Mutating a Minibinder Against a Streptomyces Protein

The target is a polymerase nucleotidyl transferase domain-containing protein from Streptomyces.

Target sequence: MSNPQNGYLPPGDHLKTWEQVCTEYGTSKARRTLLADLRVVLLALRKLGVETVWLDGSFSTGKIRPGDIDVIYAPPTNADVWNWGLLSPHNRIKLKARCKIDLWPSTAHGVFVLGTPEQSIKSFMSTDRDGTPRGMLRLDLGGPL

Starting minibinder sequence: QSEIDRKFNYVMEMFEKFKASEGEDRKKYKRKLQAAGKDYIAAVNNAKRPTMGQYHDKWMAQQILKALAKSP

Structure prediction before any mutation:
Amino acid sequence: MSNPQNGYLPPGDHLKTWEQVCTEYGTSKARRTLLADLRVVLLALRKLGVETVWLDGSFSTGKIRPGDIDVIYAPPTNADVWNWGLLSPHNRIKLKARCKIDLWPSTAHGVFVLGTPEQSIKSFMSTDRDGTPRGMLRLDLGGPL
Amino acid sequence: QSEIDRKFNYVMEMFEKFKASEGEDRKKYKRKLQAAGKDYIAAVNNAKRPTMGQYHDKWMAQQILKALAKSP
């Protein structure tokens, strides 16, 4: 699952079902608590029309006590922008503080490292601090949660 | 509270007012929202070190402006 060398996944998307994520990554009480909260978030994202998410950060490693889960979501093409729900700034701050879950739109762009070209959030988060590529778990929200 | 974050709060205030409005008020709040969105995006673009949350909020402002351009 994780890259034995540094605990990170090999570069690229690693497609998993929700059951596989729970089985393979729910290996401690801390991880199972995060997964319970993540499920609620994934259900809310699906209701907003999100079909795909990627899981990143220390959760997708072999770390026994991951700090938080970075959830990158593919914005729906026909998103109801009028109803942001969970994605509002207020709710995102609460989610981070209470559940240790950060939500990021895959297509948002910025200059995340001074002096480098603009890139997408997904591209930036698919590398470590040193710029070394890392894989992410990919989850299609159409399946059973 | 940073000036950039104040600008985004104003975007969200105008967004809520636009959603709740009809007639002449809706035209007024559409214009205010468009101006607020552009102002916020510019503020993030010109900031020395925007936070990750500000990049997310910039993306939200862009989506709002895109939706307004397609809305009657």

Every structure and outcome described here is a computed prediction, not a measurement.

The first design carries Leu68→Tyr, and its predicted effect on binding is detrimental. In the starting binder, which serves as the reference, Leu68 lies in helix 3 against the target's Trp82. With tyrosine, no reliable placement on the target emerges, so poor accommodation of the bulky ring is only a guess.

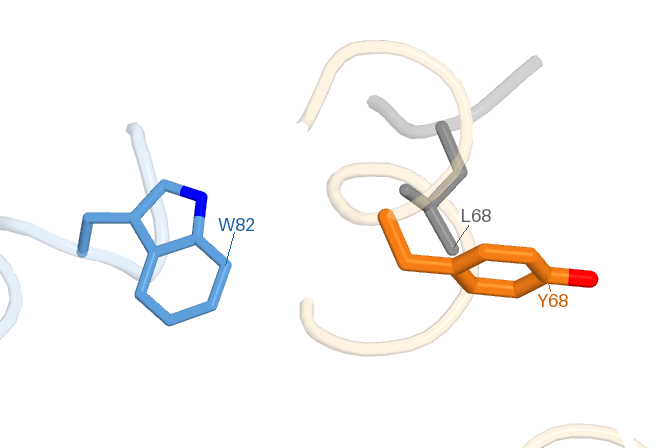
Leu68→Tyr beside target Trp82, with the old side chain gray, the new one orange and target residues blue. The close-ups each come from a single predicted structure, whose polar contacts are dashed; the text goes by what most predictions agree on, which may be fewer bonds.

The Trp59→Met variant is predicted to bind less avidly than the reference. From helix 3, the binder's Trp59 touches target Tyr73, Pro75, Trp84, Pro105 and Ala108. The variant's binding geometry is uncertain, but a slender, flexible methionine probably cannot cover the same surface as a broad indole ring.

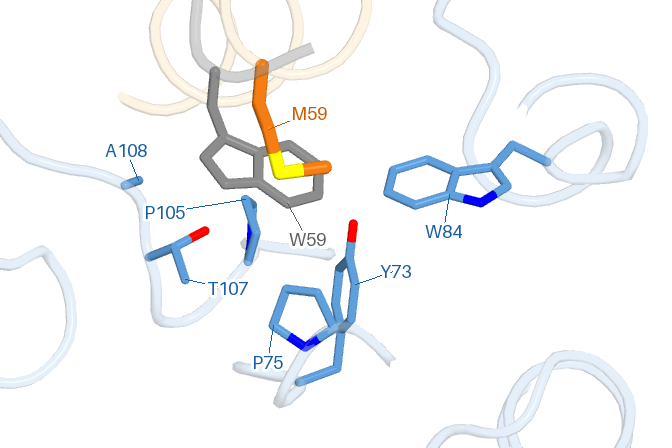
Trp59→Met with target Tyr73, Pro75, Trp84, Pro105, Thr107 and Ala108.

Tyr55→Glu is expected to disfavor complex formation. Tyr55, also in helix 3, rests on Gly110 and Phe112 of a target loop and hydrogen-bonds to the backbone of Val111. Glutamate yields no dependable model of the complex, plausibly because it brings a charge to a largely nonpolar patch and removes the ring that covered it.

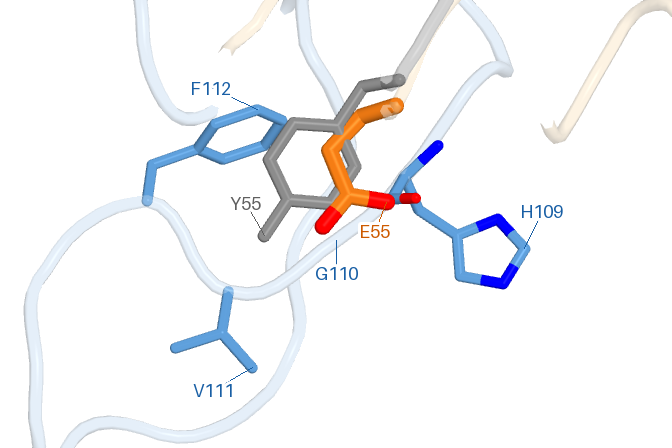
Tyr55→Glu with target His109, Gly110, Val111 and Phe112.

The predicted effect of Phe15→Tyr, judged against the reference, is a large improvement. Phe15 in helix 1 lies against target Trp82 and Trp84. Tyrosine keeps both contacts, also touches Val81, and hydrogen-bonds to Trp84 and the Val81 backbone. Elsewhere, binder Leu33 and Ile64 reach Trp82 while binder His56 loses hydrogen bonds, so the gain may reflect a wider resettling as well as the added hydroxyl. This design becomes the reference.

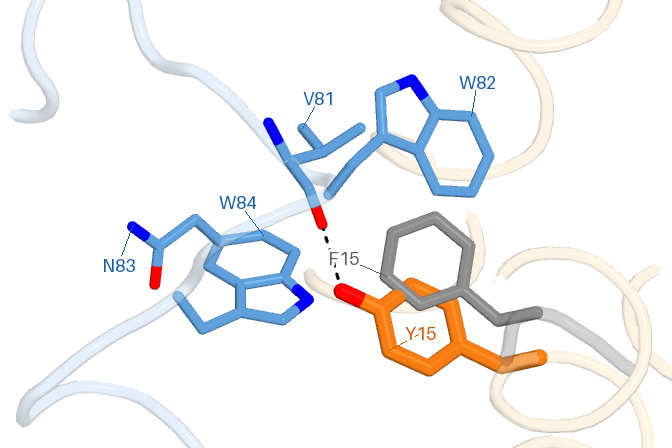
Phe15→Tyr with target Val81, Trp82, Asn83 and Trp84.

Given Met60→Phe, the next design is expected to surpass the reference in binding. Met60 in helix 3 contacts target Trp84 and Pro89, and phenylalanine extends this to Val81. A larger, stiffer side chain probably fills the hydrophobic site more completely. Binder Trp59 also gains a hydrogen bond to target Thr107, although binder Tyr15 loses its contacts with Trp84. The reference now carries Tyr15 and Phe60.

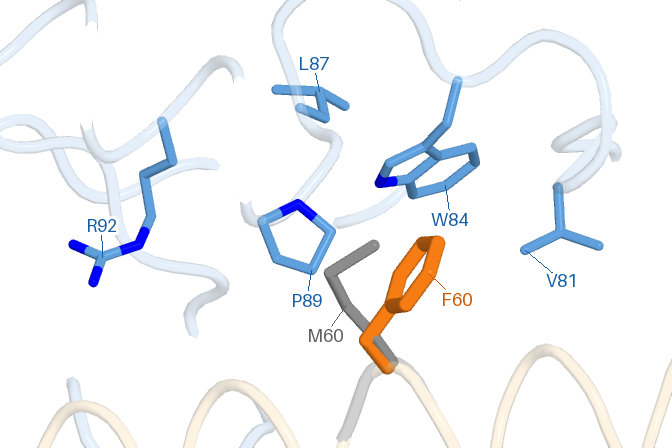
Met60→Phe with target Val81, Trp84, Leu87, Pro89 and Arg92.

With Lys19→Phe, predicted binding deteriorates. Both side chains lie against target Trp82 from helix 1, and a few contacts are even added elsewhere, so the contacts do not explain the decline. This position may prefer a flexible chain with a charged tip.

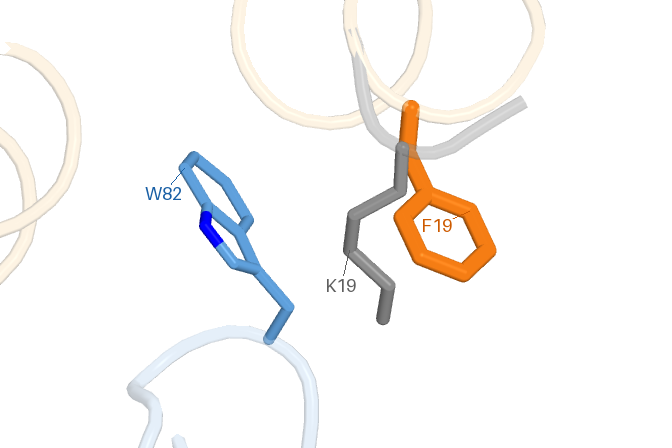
Lys19→Phe beside target Trp82.

The computed effect of Phe18→Glu on binding is neutral. Glutamate in helix 1 still touches target Trp82, as phenylalanine does, while binder Ala67 loses that contact and binder Gln63 meets target Trp84. An aromatic ring appears unnecessary here, but the mutation offers no advantage and is not kept.

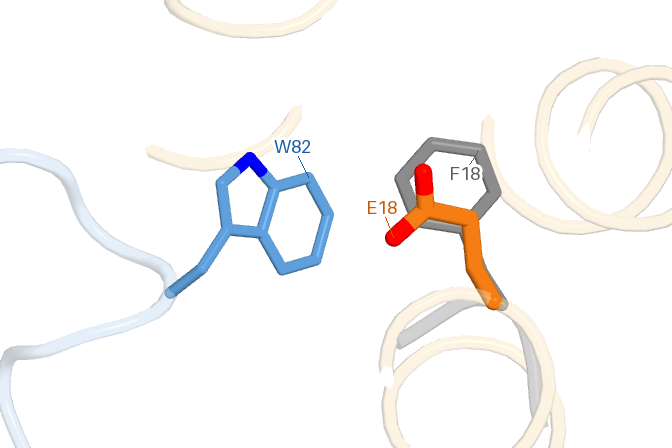
Phe18→Glu beside target Trp82.

The variant combining Asp57→Glu and Ile64→Phe is predicted to bind less avidly than the reference. In helix 3, Asp57 only grazes target Pro89, and Ile64 grazes Val81 and Trp82. The larger replacements settle against Pro89 and Trp82, respectively, but binder Met12 loses Pro89 and binder Phe60 loses Val81. Added bulk may shift the helices, though neither mutation can be blamed individually.

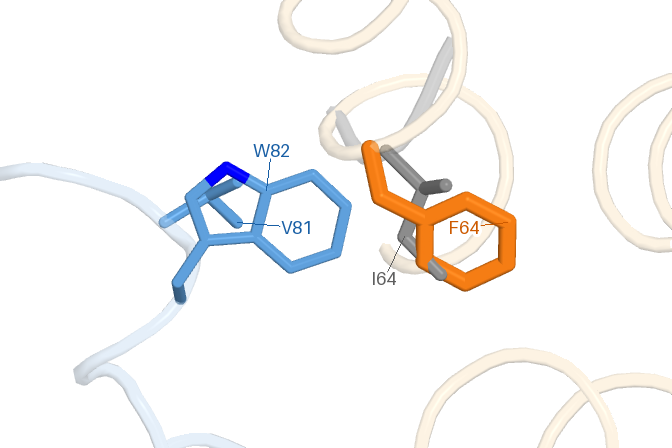
Ile64→Phe with target Val81 and Trp82.

Leu68→Gln is expected to leave complex formation unaffected. Glutamine preserves leucine's contact with target Trp82. Taken with the earlier tyrosine result, this suggests that size matters more than polarity at this position. The reference keeps leucine.

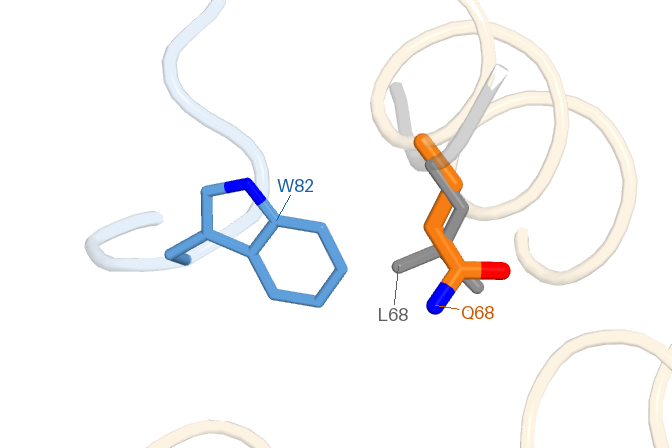
Leu68→Gln beside target Trp82.

Judged against the reference, the predicted effect of Ile64→Leu is neutral. Leucine sits more fully against target Val81 and Trp82, which isoleucine only brushes. The two isomers offer similar hydrophobic bulk, and the closer contact apparently adds little. Isoleucine stays.

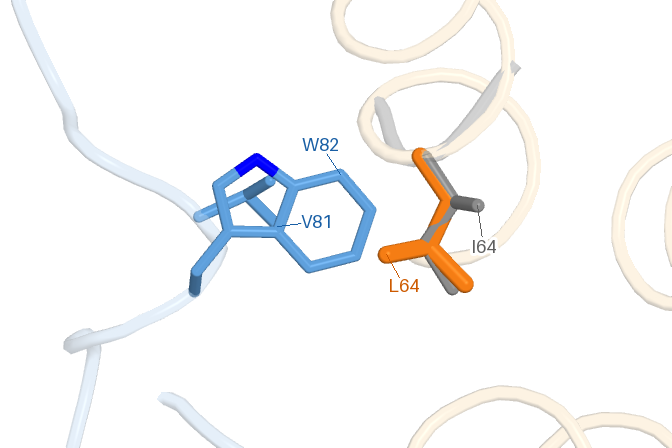
Ile64→Leu with target Val81 and Trp82.

Given Tyr15→Phe and Gln34→Arg together, the design is expected to equal the reference in binding. Binder position 34, in helix 2, makes no lasting contact with the target as either residue. Phe15 still rests on target Trp82 but lacks the hydrogen bond to the Val81 backbone. That bond thus seems dispensable with Phe60 present, despite tyrosine's earlier advantage, unless Arg34 compensates indirectly. Neither mutation is retained.

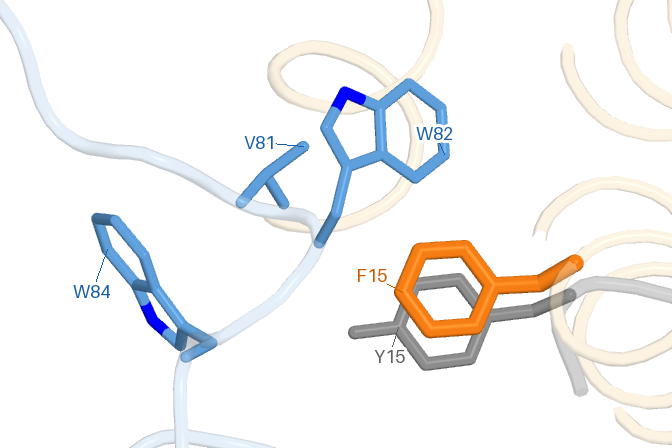
Tyr15→Phe with target Val81, Trp82 and Trp84.

With Lys19→Arg, predicted binding persists essentially unchanged. Arginine lies along target Trp82 as lysine does and adds a hydrogen bond to its backbone, with no evident benefit. Unlike phenylalanine, it preserves a long, positively charged side chain, which may be why it is tolerated. Lysine remains.

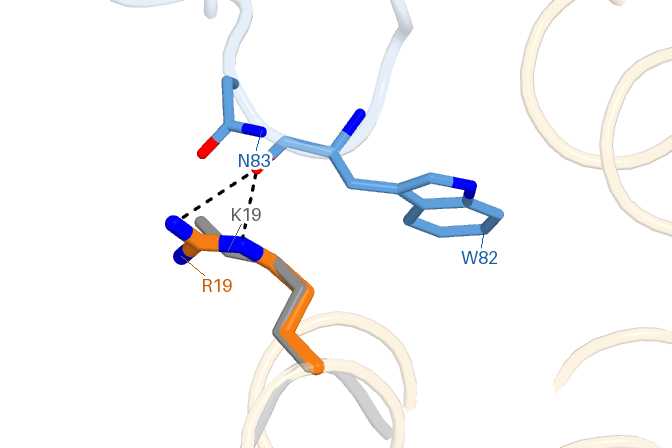
Lys19→Arg with target Trp82 and Asn83.

The predicted effect of Trp59→His with Phe60→Val is strongly detrimental. In the reference, these binder neighbors together cover target Pro75, Val81, Trp84, Pro89, Pro105 and Ala108, and Trp59 hydrogen-bonds to Thr107. The double mutant cannot be placed with confidence. Shrinking both probably strips the interface of much of its hydrophobic center, but this design cannot apportion the loss.

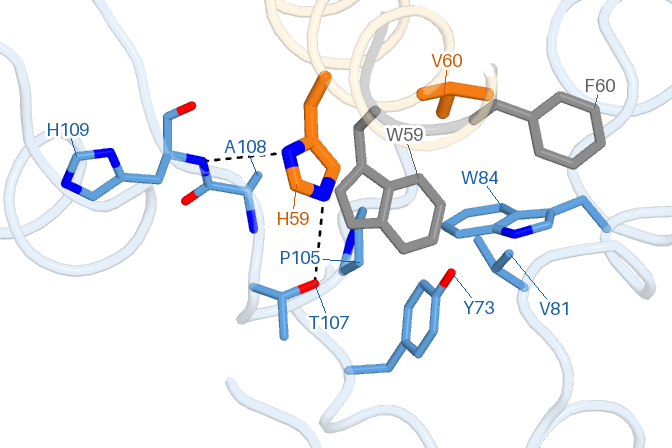
Trp59→His and Phe60→Val with target Tyr73, Val81, Trp84, Pro105, Thr107, Ala108 and His109.

The Arg49→Met variant is predicted to bind about as well as the reference. Arg49, in a binder loop, makes only glancing contact with target Leu114, whereas methionine nestles against it. The nonpolar pairing is chemically reasonable but perhaps too peripheral to matter, and it is not carried forward.

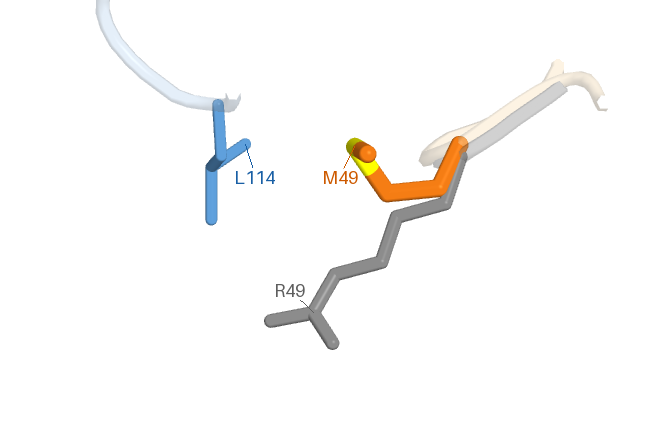
Arg49→Met beside target Leu114.

Trp59→His on its own is expected to disfavor complex formation, and by a wide margin. Histidine still reaches target Pro105 and Ala108 but gives up Pro75, Trp84 and the hydrogen bond to Thr107. Its small, polar ring appears unable to span the site. This mutation could therefore suffice to explain the earlier double mutant, leaving the effect of Val60 unknown.

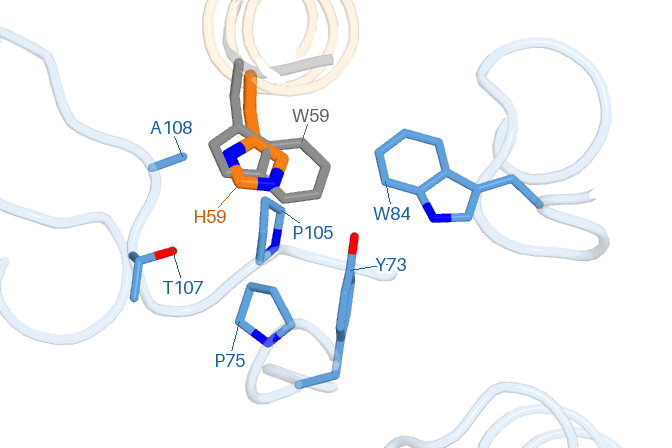
Trp59→His with target Tyr73, Pro75, Trp84, Pro105, Thr107 and Ala108.

The effect of Tyr15→Lys, judged against the reference, is a reduction in predicted binding. Lysine touches target Trp82 but loses the hydrogen bond to the Val81 backbone, and binder Met12 leaves target Pro89. Since phenylalanine also lacks that bond and is tolerated, the missing ring or the new charge is the likelier cause.

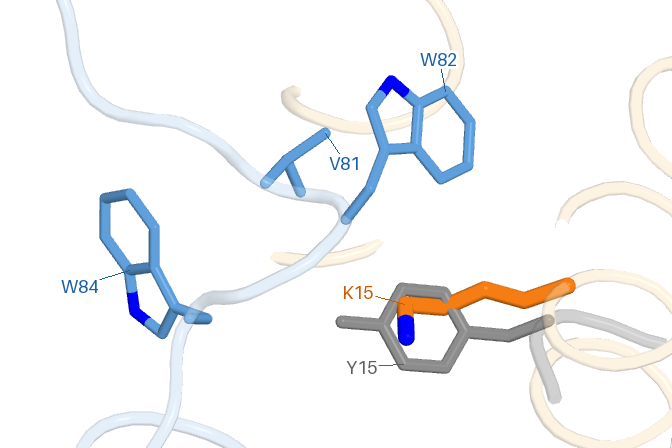
Tyr15→Lys with target Val81, Trp82 and Trp84.

Given Tyr40→His and Asp57→Ser, the design is expected to surpass the reference in binding. Binder position 40, in helix 2, has no stable target contact before or after. Ser57 sits against target Pro89, which aspartate only skims. Binder Phe8 and Asn9 now engage target His90, and binder Lys19 hydrogen-bonds to the Trp82 backbone, although binder Met12 and Phe60 lose Pro89 and Val81, respectively. Glu57 also reached Pro89 in a less favorable design, so that contact alone is no explanation. A small, uncharged residue may let the helices seat better, but the credit belongs to the pair, and both mutations enter the reference.

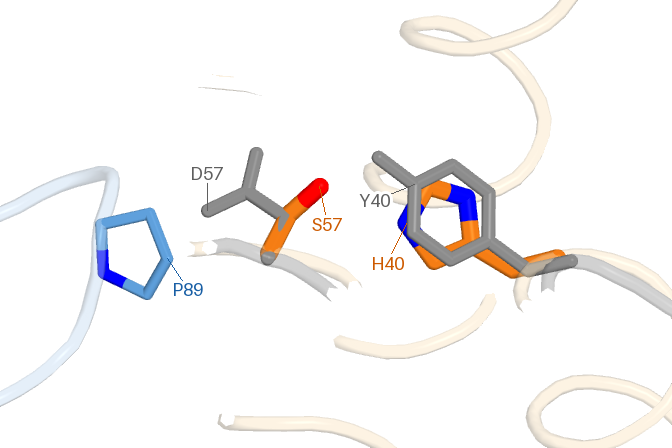
Asp57→Ser and Tyr40→His, with target Pro89.

With Leu33→Phe and Trp59→Leu, predicted binding deteriorates sharply. Leu33 in helix 2 touches target Trp82, but phenylalanine does not. Leu59, like histidine before it, keeps only target Pro105 and Ala108, and binder Tyr15, Phe18 and Lys19 all lose interactions with Trp82. Removing the tryptophan is a plausible cause given the other substitutions there, though Phe33 may contribute. Both mutations are discarded.

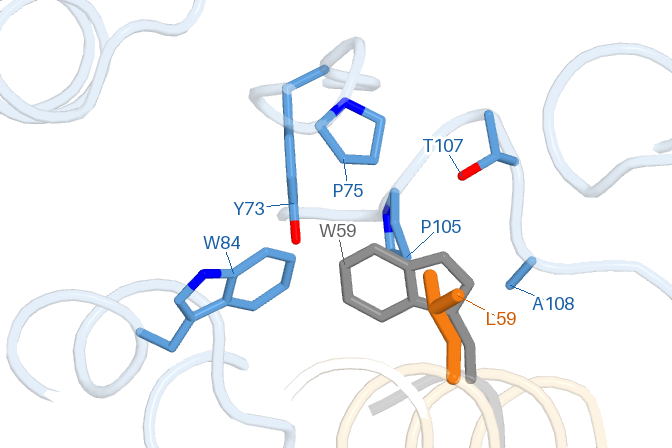
Trp59→Leu with target Tyr73, Pro75, Trp84, Pro105, Thr107 and Ala108.

The best design overall carries Phe15→Tyr, Tyr40→His, Asp57→Ser and Met60→Phe. It has a confidently modelled interface and is predicted to bind far better than the starting minibinder.

Final sequence: QSEIDRKFNYVMEMYEKFKASEGEDRKKYKRKLQAAGKDHIAAVNNAKRPTMGQYHSKWFAQQILKALAKSP

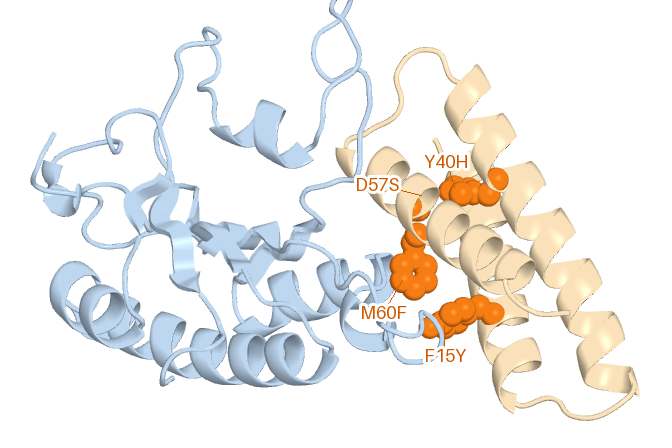
The final complex, with the target pale blue, the binder pale orange and side chains that differ from the start as orange spheres.

For this target, the predictions favor aromatic side chains along binder helix 3. Position 59 calls for tryptophan, which spans target Pro75, Trp84, Pro105 and Ala108 and hydrogen-bonds to Thr107. Phenylalanine suits position 60, against target Trp84 and Pro89, and tyrosine suits position 55, along the target loop from His109 to Phe112. Binder Met52 and His56 also make extensive contacts, including with target Trp104, but are untested.

Around target Trp82, the predictions favor an aromatic residue at binder position 15, preferably tyrosine, with lysine or arginine at 19 and a medium-sized side chain at 68. Serine at 57 is favored together with histidine at 40, while positions 18 and 49 tolerate the changes tried and 64 accepts either isoleucine or leucine. The changes to avoid are smaller residues at 59, glutamate at 55, lysine at 15, rings at 19 or 68, and the joint enlargement of 57 and 64.